# Fitting a nanobody to FliW

This site on FliW, a flagellar assembly factor from Clostridium, mixes nonpolar side chains with charged residues and exposed loop backbone. A binder has to displace water from that surface while compensating any polar groups it buries.

The target sequence is: MELISPIHGKIQYKKEEVITFKKGIPGCEEYKTYVIKEIEESPFKILQSVQNNELAFIIISPFYVIEDYEIKLSGEIIKNIKIENQKDVMIYSIVNVSSKVENITTNLRAPLVLNIKEKFGEQLIVDKDVYKIKHPLM

The starting nanobody is: EVQLVESGGGLVQAGGSLRLSCVASGIGYDLLVSAWYRQPPGNERDWVATILLFYTSYADSVKGRFTVSRDNAKNTLYLQMNSLEPEDTATYYCWDNNLKIWGQGTLVTVSS

Here is the predicted structure of the unmutated complex.
């Protein structure tokens, strides 16, 4: 499988690497299938839509941003993305890019939770006011 | 209306160097998540390089010869092209991911 991502060029991927967000990602709900592209020597990754080549999210582990970051997964989410083992869970927060480097933020309030074995993902809301939608990365 | 404007293209002999610039017009805008592409004559547009915040990546055909950089004080994205080859002849475009726009392109011709 192959796509052209404007921000990275040619991306080759296998069907088993495709992650399905059954509910989509808020704001882009019609696009449900994504692949993750690693950036060499970078904590950032690209969450690339396979349905819309121009749609890509920049993501980072929230644990790189706040060391003691924690989330509690509801039984509903565990069922929806078919989590069977904690080792199969990956957490990412979306990076918000603005016109100036000092204004780059990441959304710690609404992380993406991925089952890397079953290849499902869902964005959830963390019920903790200390976690900001626009947490500075600088 | 924001536009991307590339400049610095021209005619250069093989082995030479050029530096391309890309500027977002109108307002000081850091090109934080952006890419360079090129379209050789009669061919499709090919990815050349990406800058993602503080990290860069390159197509294999240009790695070691081309360098992307950004000068936030000038709101300018650069592509430094060294050791140019005739196969580098193309119209070069910049793309900004946040704005979802392409520039108009700047022509680079590398003669043998």
């Amino acid at each position: 499988m192959e796509l052209i991502s404007p921000i990275h060029g040619k991306i080759q991927y296998k069907k088993e690497e495709v992650i399905t967000f059954k509910k989509g990602i808020p704001g882009c709900e019609e696009y449900k299938t994504y692949v993750i592209k690693e950036i060499e020597e970078s904590p950032f990754k690209i969450l690339q839509s396979v349905q819309n080549n121009e749609l890509a999210f920049i993501i980072i582990s929230p644990f790189y941003v706040i060391e003691d970051y924690e989330i509690k997964l509801s039984g509903e989410i565990i069922k929806n993305i078919k989590i069977e083992n904690q080792k199969d869970v990956m957490i990412y927060s979306i990076v918000n890019v603005s016109s100036k480097v000092e204004n780059i933020t990441t959304n710690l309030r609404a992380p993406l939770v991925l089952n890397i074995k079953e290849k499902f993902g869902e964005q959830l809301i963390v019920d903790k006011d200390v976690y900001k939608i626009k947490h500075p990365l600088m | 209306e924001v536009q991307l404007v590339e400049s610095g293209g021209g005619l250069v002999q093989a082995g030479g160097s050029l530096r391309l610039s890309c500027v977002a017009s109108g307002i000081g805008y850091d090109l934080l998540v952006s890419a360079w592409y090129r379209q050789p004559p009669g061919n499709e547009r090919d990815w050349v390089a990406t800058i993602l915040l503080f990290y860069t990546s390159y197509a294999d055909s240009v790695k070691g010869r081309f360098t992307v950089s950004r000068d936030n004080a000038k709101n300018t994205l650069y592509l430094q092209m060294n050791s140019l080859e005739p196969e580098d002849t193309a119209t070069y475009y910049c793309w900004d991911n946040n704005l979802k726009i392409w520039g108009q392109g700047t022509l680079v011709t590398v003669s043998s």

All structures and binding effects here, however plausible, are computed predictions rather than measurements. Numbering is sequential along each chain, not by an antibody scheme. Each step mutates the reference, meaning the best binder so far, and mutations carry forward only when their design becomes the reference.

## CDR contacts around target Phe44, Val97 and Ile7

Step 1 makes L53Y in CDR2, where the leucine rests against target Phe44 and Ile104. Compared with the reference, it produces looser predicted binding. The tyrosine keeps both partners and adds target Val101 and Met138, but binder Leu52 loses target Ile46. The larger ring may unsettle its neighbour's packing.

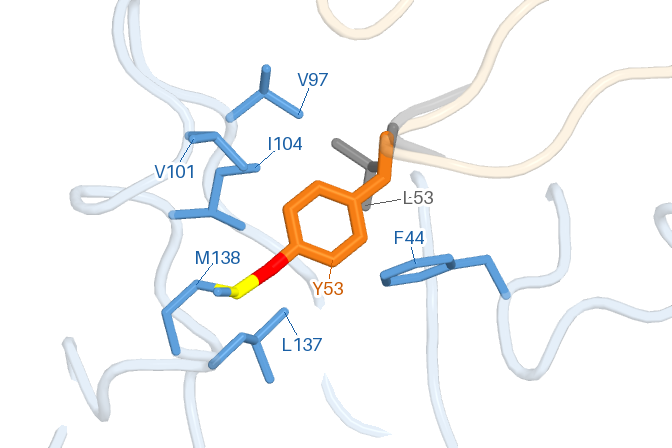
L53Y, with the old side chain gray, the new one orange, and target residues including Phe44, Ile104 and Met138 blue. Dashes in these pictures mark polar contacts in a single prediction; a bond that most other predictions lack is treated as absent in the text.

Step 2 pairs L32Y in CDR1 with N97V in CDR3. The leucine touches target Val97, Val101 and Ile104, and the asparagine touches target Ile7. The mutant shows a loss of predicted affinity. Both new residues add contacts, including a tyrosine hydrogen bond to the target Ser98 backbone, yet binder Ala35, Tyr37 and Thr50 lose packing on target Pro6 and Ile7. Local gains seem to cost fit elsewhere.

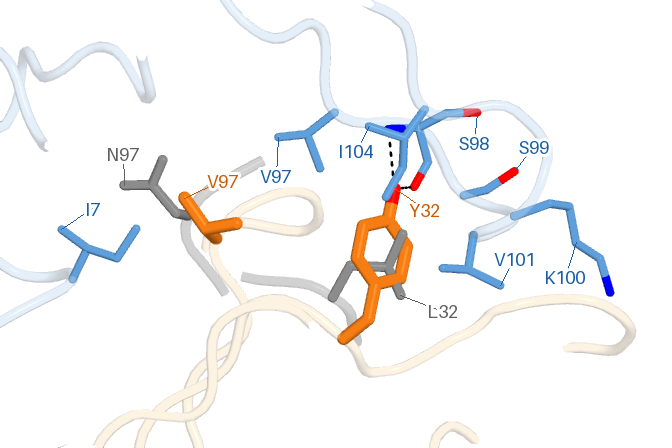
L32Y and N97V near target Ile7, Val97 and Ser98.

Step 3 combines Y29H and V33W in CDR1. The tyrosine lies against target Ser99, the valine against target Ile7, Ile58 and Val97. This form is predicted to grip about as tightly as the reference. The tryptophan reaches target Ile46 and Ala56 and hydrogen-bonds to His8. However, the histidine finds no lasting partner and binder Leu52 and Phe54 shed contacts, so the effects may cancel.

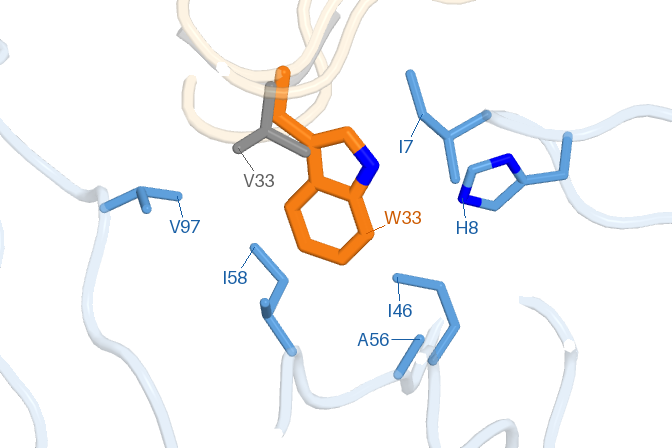
V33W among target Ile7, His8, Ile46 and Ala56.

Step 4 joins Y29H with N97Q, replacing residues that touch target Ser99 and Ile7, respectively. The modelled complex suggests essentially unchanged binding. Both contacts survive, while binder Asn98 gains target Val97 and binder Val33 loses target Ile58, plausibly an even trade.

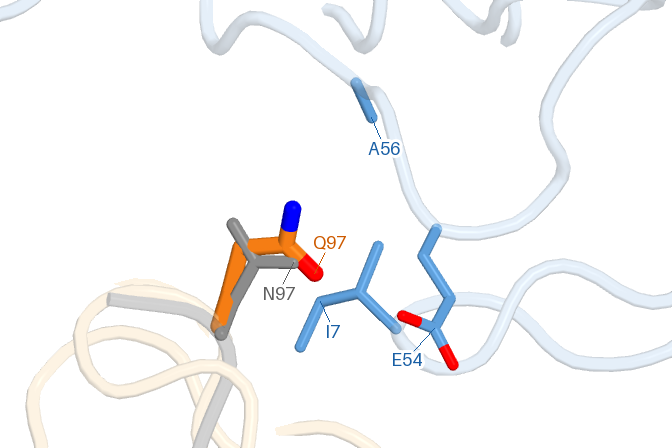
N97Q beside target Ile7, Glu54 and Ala56.

Step 5 makes Y29G and S34Y, removing the ring against target Ser99 and enlarging a serine that grazes target Ile7. Swapping these in is expected to leave a far weaker binder. No reliable binding arrangement emerges, so contacts cannot explain the loss.

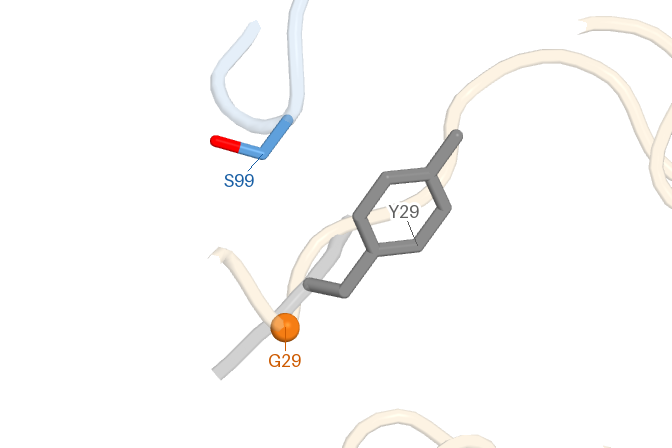
Y29G beside target Ser99.

Step 6 tests L53T alone, at the leucine touching target Phe44 and Ile104. It renders the binder far less potent in predicted binding. The complex cannot be placed with confidence. A smaller, polar side chain probably covers this greasy patch poorly.

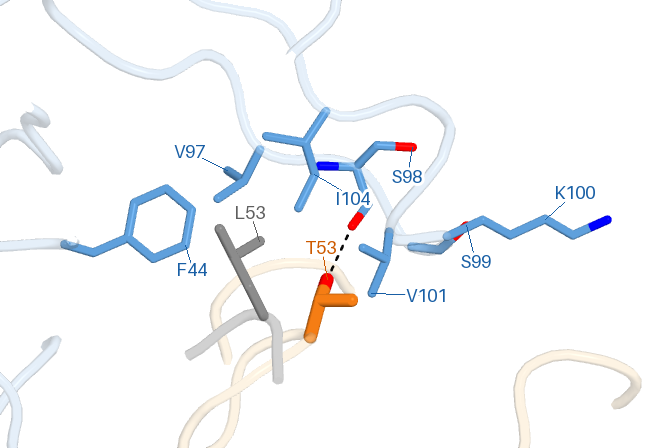
L53T with target Phe44, Val97 and Ile104.

Step 7 combines S34N, L52F and F54A. The serine skims target Ile7, the leucine meets target Ile39, Phe44, Ile46 and Ile58, and the phenylalanine meets target Val101 and Met138. Together they produce much looser predicted binding, with no dependable structure. Crowding at position 52 or the missing ring at 54 could contribute, but neither is isolated.

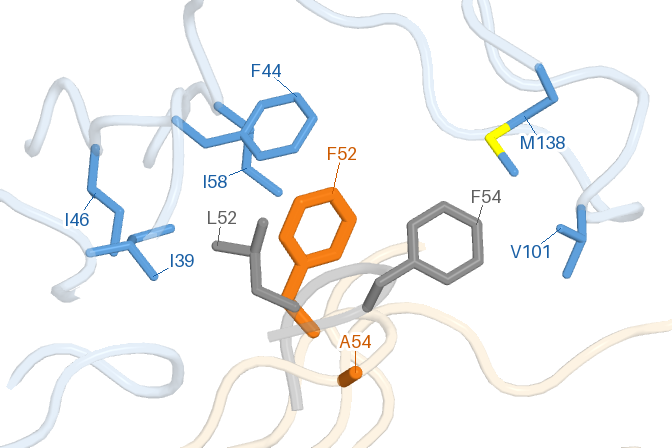
L52F and F54A with target Phe44, Ile58, Val101 and Met138.

## CDR3 and the polar rim

Step 8 makes N97Q alone, at the asparagine against target Ile7. Relative to the reference, the binder shows a gain in predicted affinity, and it becomes the new reference. The glutamine keeps that contact and hydrogen-bonds to the target Glu54 backbone, although binder Asp30 loses its salt bridge to target Lys100. The extra methylene probably supplies the reach. This bond is absent alongside Y29H in step 4, for reasons the contacts do not reveal.

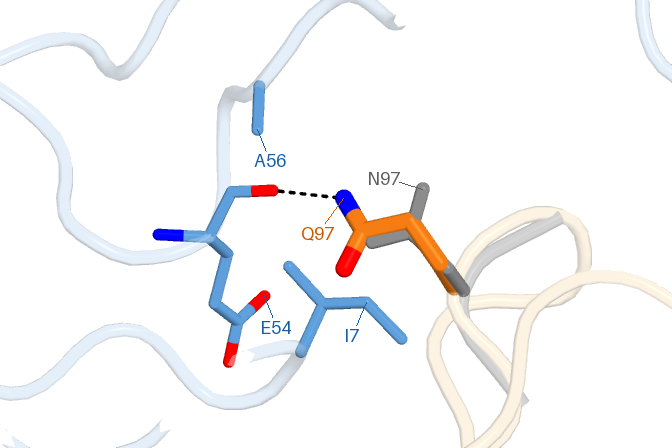
N97Q with target Ile7, Glu54 and Ala56.

Step 9 makes D30N, L32S and Y55Q. The aspartate hydrogen-bonds to target backbone at Ser99 and Val101, the leucine covers target Val97, Val101 and Ile104, and the tyrosine lies along target Glu41 through Phe44. This form is predicted to grip far less tightly, and its placement is uncertain. Trading two large packing groups for polar ones is a likely cause.

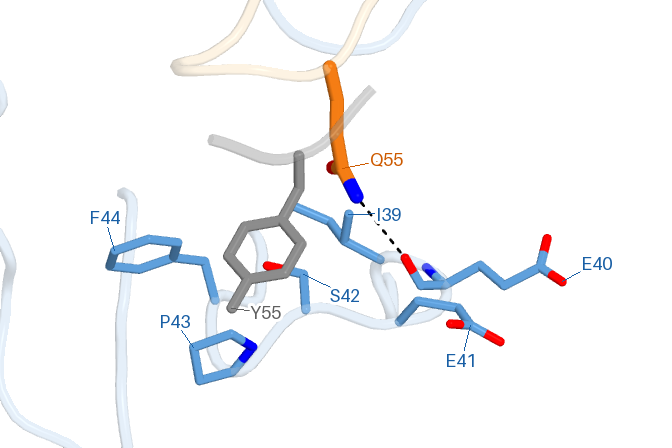
Y55Q beside target Ile39 through Phe44.

Step 10 makes N98Q, at a CDR3 asparagine touching target Val97. The modelled complex suggests little change in binding, so the reference stays. The glutamine adds a hydrogen bond to the target Ser98 backbone, which may only repay the cost of displacing water.

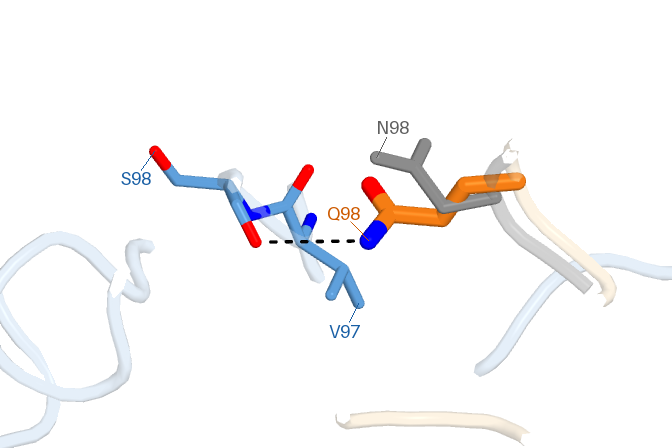
N98Q beside target Val97 and Ser98.

## The nonpolar centre and its borders

Step 11 pairs L52V and L53S. Both leucines touch target Phe44, the first also reaching Ile46 and Ile58, the second Ile104. The swap is expected to leave a weaker binder. The valine now meets target Ile39 and Phe44, and the serine only Phe44. Shortening both probably leaves too much nonpolar surface uncovered.

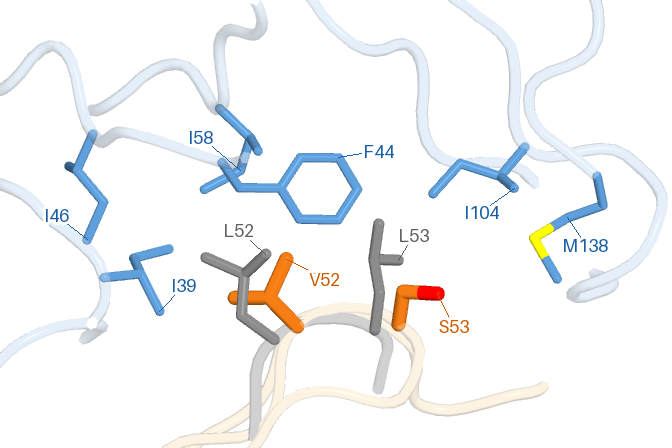
L52V and L53S near target Phe44, Ile58 and Ile104.

Step 12 makes T50I and Y55F. The threonine touches target Ile7 and hydrogen-bonds to its backbone, while the tyrosine lines target Glu41 through Phe44. The pair renders the binder less potent in predicted binding. Both positions keep their packing, but the threonine's bond disappears and binder Leu52 loses target Ile46. Binder Trp47 picks up a bond to the same backbone, apparently without compensating. Either missing hydroxyl could matter.

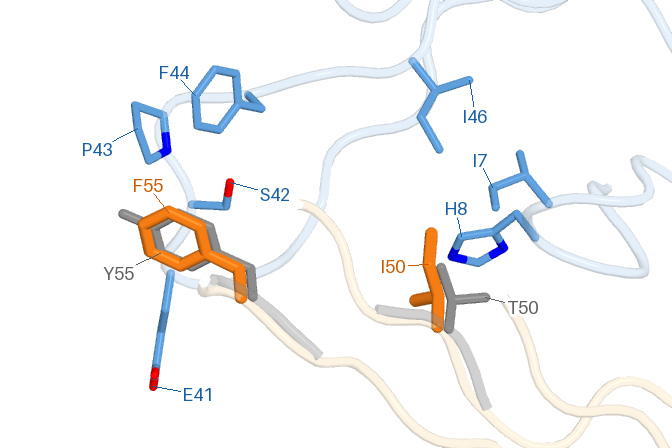
T50I and Y55F with target Ile7 and Glu41 through Phe44.

Step 13 combines L32F, at the leucine on target Val97, Val101 and Ile104, with S57K, at a serine brushing target His8. They produce far looser predicted binding. The lysine hydrogen-bonds to that histidine, but the binder shifts. The phenylalanine sits on target Val97 through Ser99, and binder Tyr29 and Asp30 lose contacts with target Ser99 and Lys100. As in step 2, an aromatic ring may fit position 32 poorly.

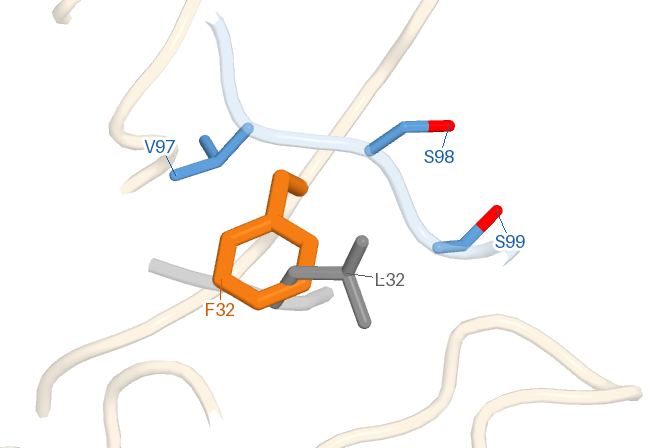
L32F near target Val97, Ser98 and Ser99, with the old binder laid onto the new pose.

Step 14 makes G28A, S34E and K100R. The old residues make only glancing contact: the glycine with target Ser99 and Lys100, the serine with target Ile7, and the lysine with target Glu54. The mutant shows a large loss of predicted affinity. The replacements also hardly engage, while binder Gln97 moves its hydrogen bond from target Glu54 to Ala56 and binder Leu52 loses target Ile46. These modest changes do not explain so large a drop.

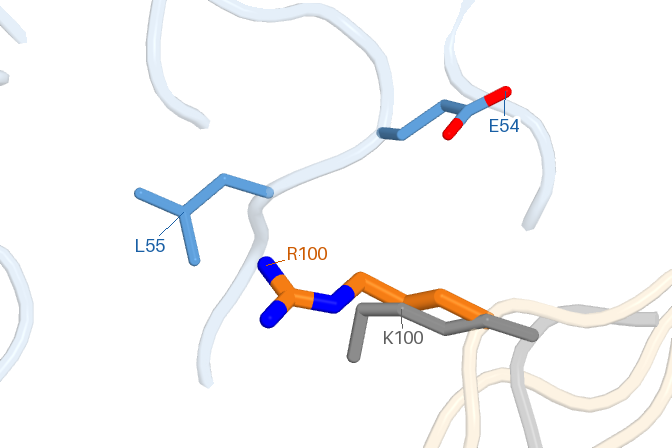
K100R beside target Glu54 and Leu55.

Step 15 pairs Y29N, at the ring on target Ser99, with L53Y, at the leucine on target Phe44 and Ile104. This form is predicted to grip far less tightly and yields no trustworthy arrangement. L53Y is already unfavourable in step 1, and losing the CDR1 ring may compound it.

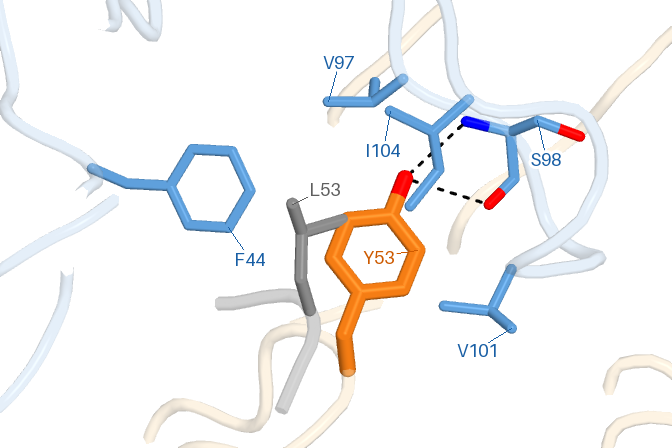
L53Y among target Phe44, Val101 and Ile104.

Step 16 combines V33W, F54W and N98Q. The valine touches target Ile7, Ile58 and Val97, the phenylalanine target Val101 and Met138, and the asparagine target Val97. The modelled complex suggests tighter binding, and this design becomes the reference. Binder Trp33 spans target Ile7, Ile46, Ala56, Phe57 and Ile58 and hydrogen-bonds to His8. Binder Trp54 keeps the old ring's partners, and binder Gln98 bonds to the target Ser98 backbone. An indole at position 33 plausibly suits a nonpolar patch with a polar edge, but V33W and N98Q each appear in neutral steps, so no single mutation earns the credit.

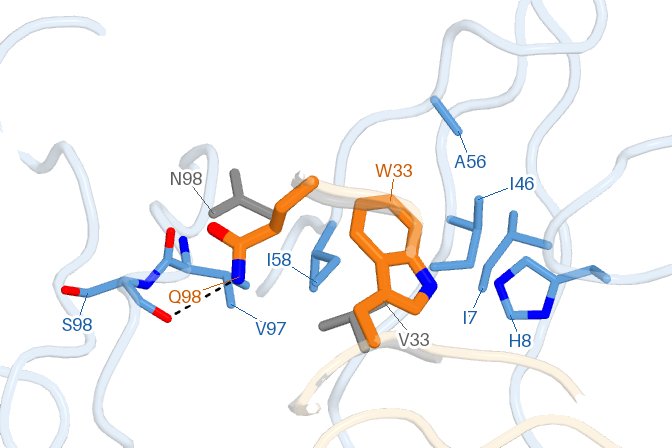
V33W and N98Q with target Ile7, His8, Ile58 and Ser98.

Step 17 makes L53I, at the leucine on target Phe44 and Ile104, and S57E, at a serine with no regular partner. The pair renders the binder more potent in predicted binding and carries forward into the reference. The isoleucine preserves both contacts, and the glutamate forms a salt bridge with target Lys37. That charge pairing may help, though it is not tested alone.

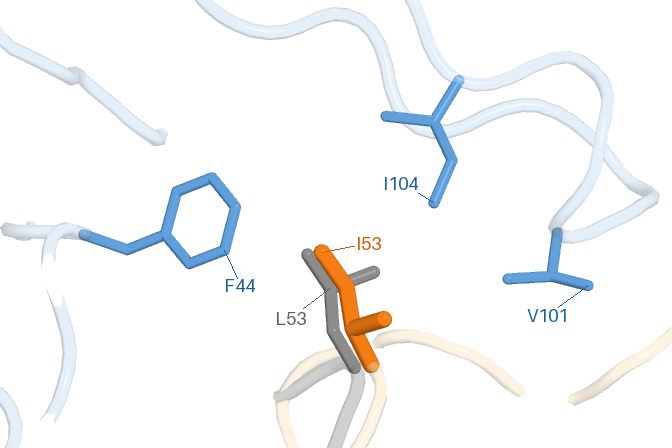
L53I beside target Phe44, Val101 and Ile104.

Step 18 makes L52V and I53L. Both old residues touch target Phe44, the leucine also meeting Ile58 and the isoleucine Ile104. The swap is expected to leave a stronger binder, which becomes the reference. The valine keeps only target Ile58, the restored leucine covers target Phe44, Ile58 and Val97, and binder Trp54 gains target Phe44, Val101 and Ile104. Set against step 11, this suggests that a smaller residue at 52 allows useful repacking when 53 stays large and nonpolar.

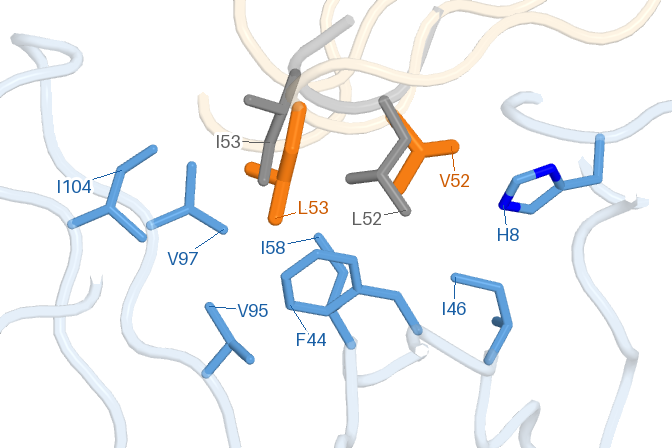
L52V and I53L among target Phe44, Ile58, Val97 and Ile104.

## The whole interface

The best design comes from step 18 and is predicted to bind far better than the start, with a confidently modelled interface. It carries V33W, L52V, F54W, S57E, N97Q and N98Q.

Its sequence is: EVQLVESGGGLVQAGGSLRLSCVASGIGYDLLWSAWYRQPPGNERDWVATIVLWYTEYADSVKGRFTVSRDNAKNTLYLQMNSLEPEDTATYYCWDQQLKIWGQGTLVTVSS

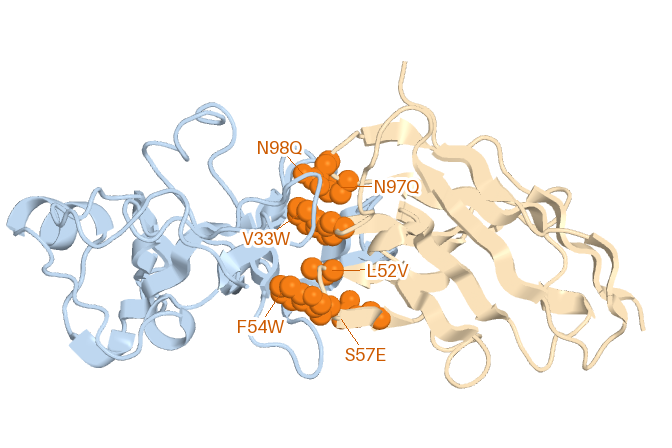
The final complex, with the target pale blue, the binder pale orange, and side chains that differ from the start as orange spheres.

The predictions favor continuous nonpolar cover over target Ile7, Phe44, Ile58, Val97, Val101 and Ile104. On the binder, that means aliphatic residues at 32, 52 and 53, combined with tryptophans at 33 and 54 and flanked by Tyr29 and Tyr55.

Around this centre, they favor hydrogen bonds to target backbone from binder Asp30, Tyr37, Thr50 and Gln97, the last being the only gain traced to a single mutation. The favored combination also places a glutamate at 57, opposite target Lys37.

They argue against tyrosine or small polar residues at binder position 53. With less certainty, because these mutations come in groups, they also disfavor replacing binder Leu32, Ser34 or Thr50. Added contacts are a poor guide on their own, since they can come at the expense of neighbouring packing.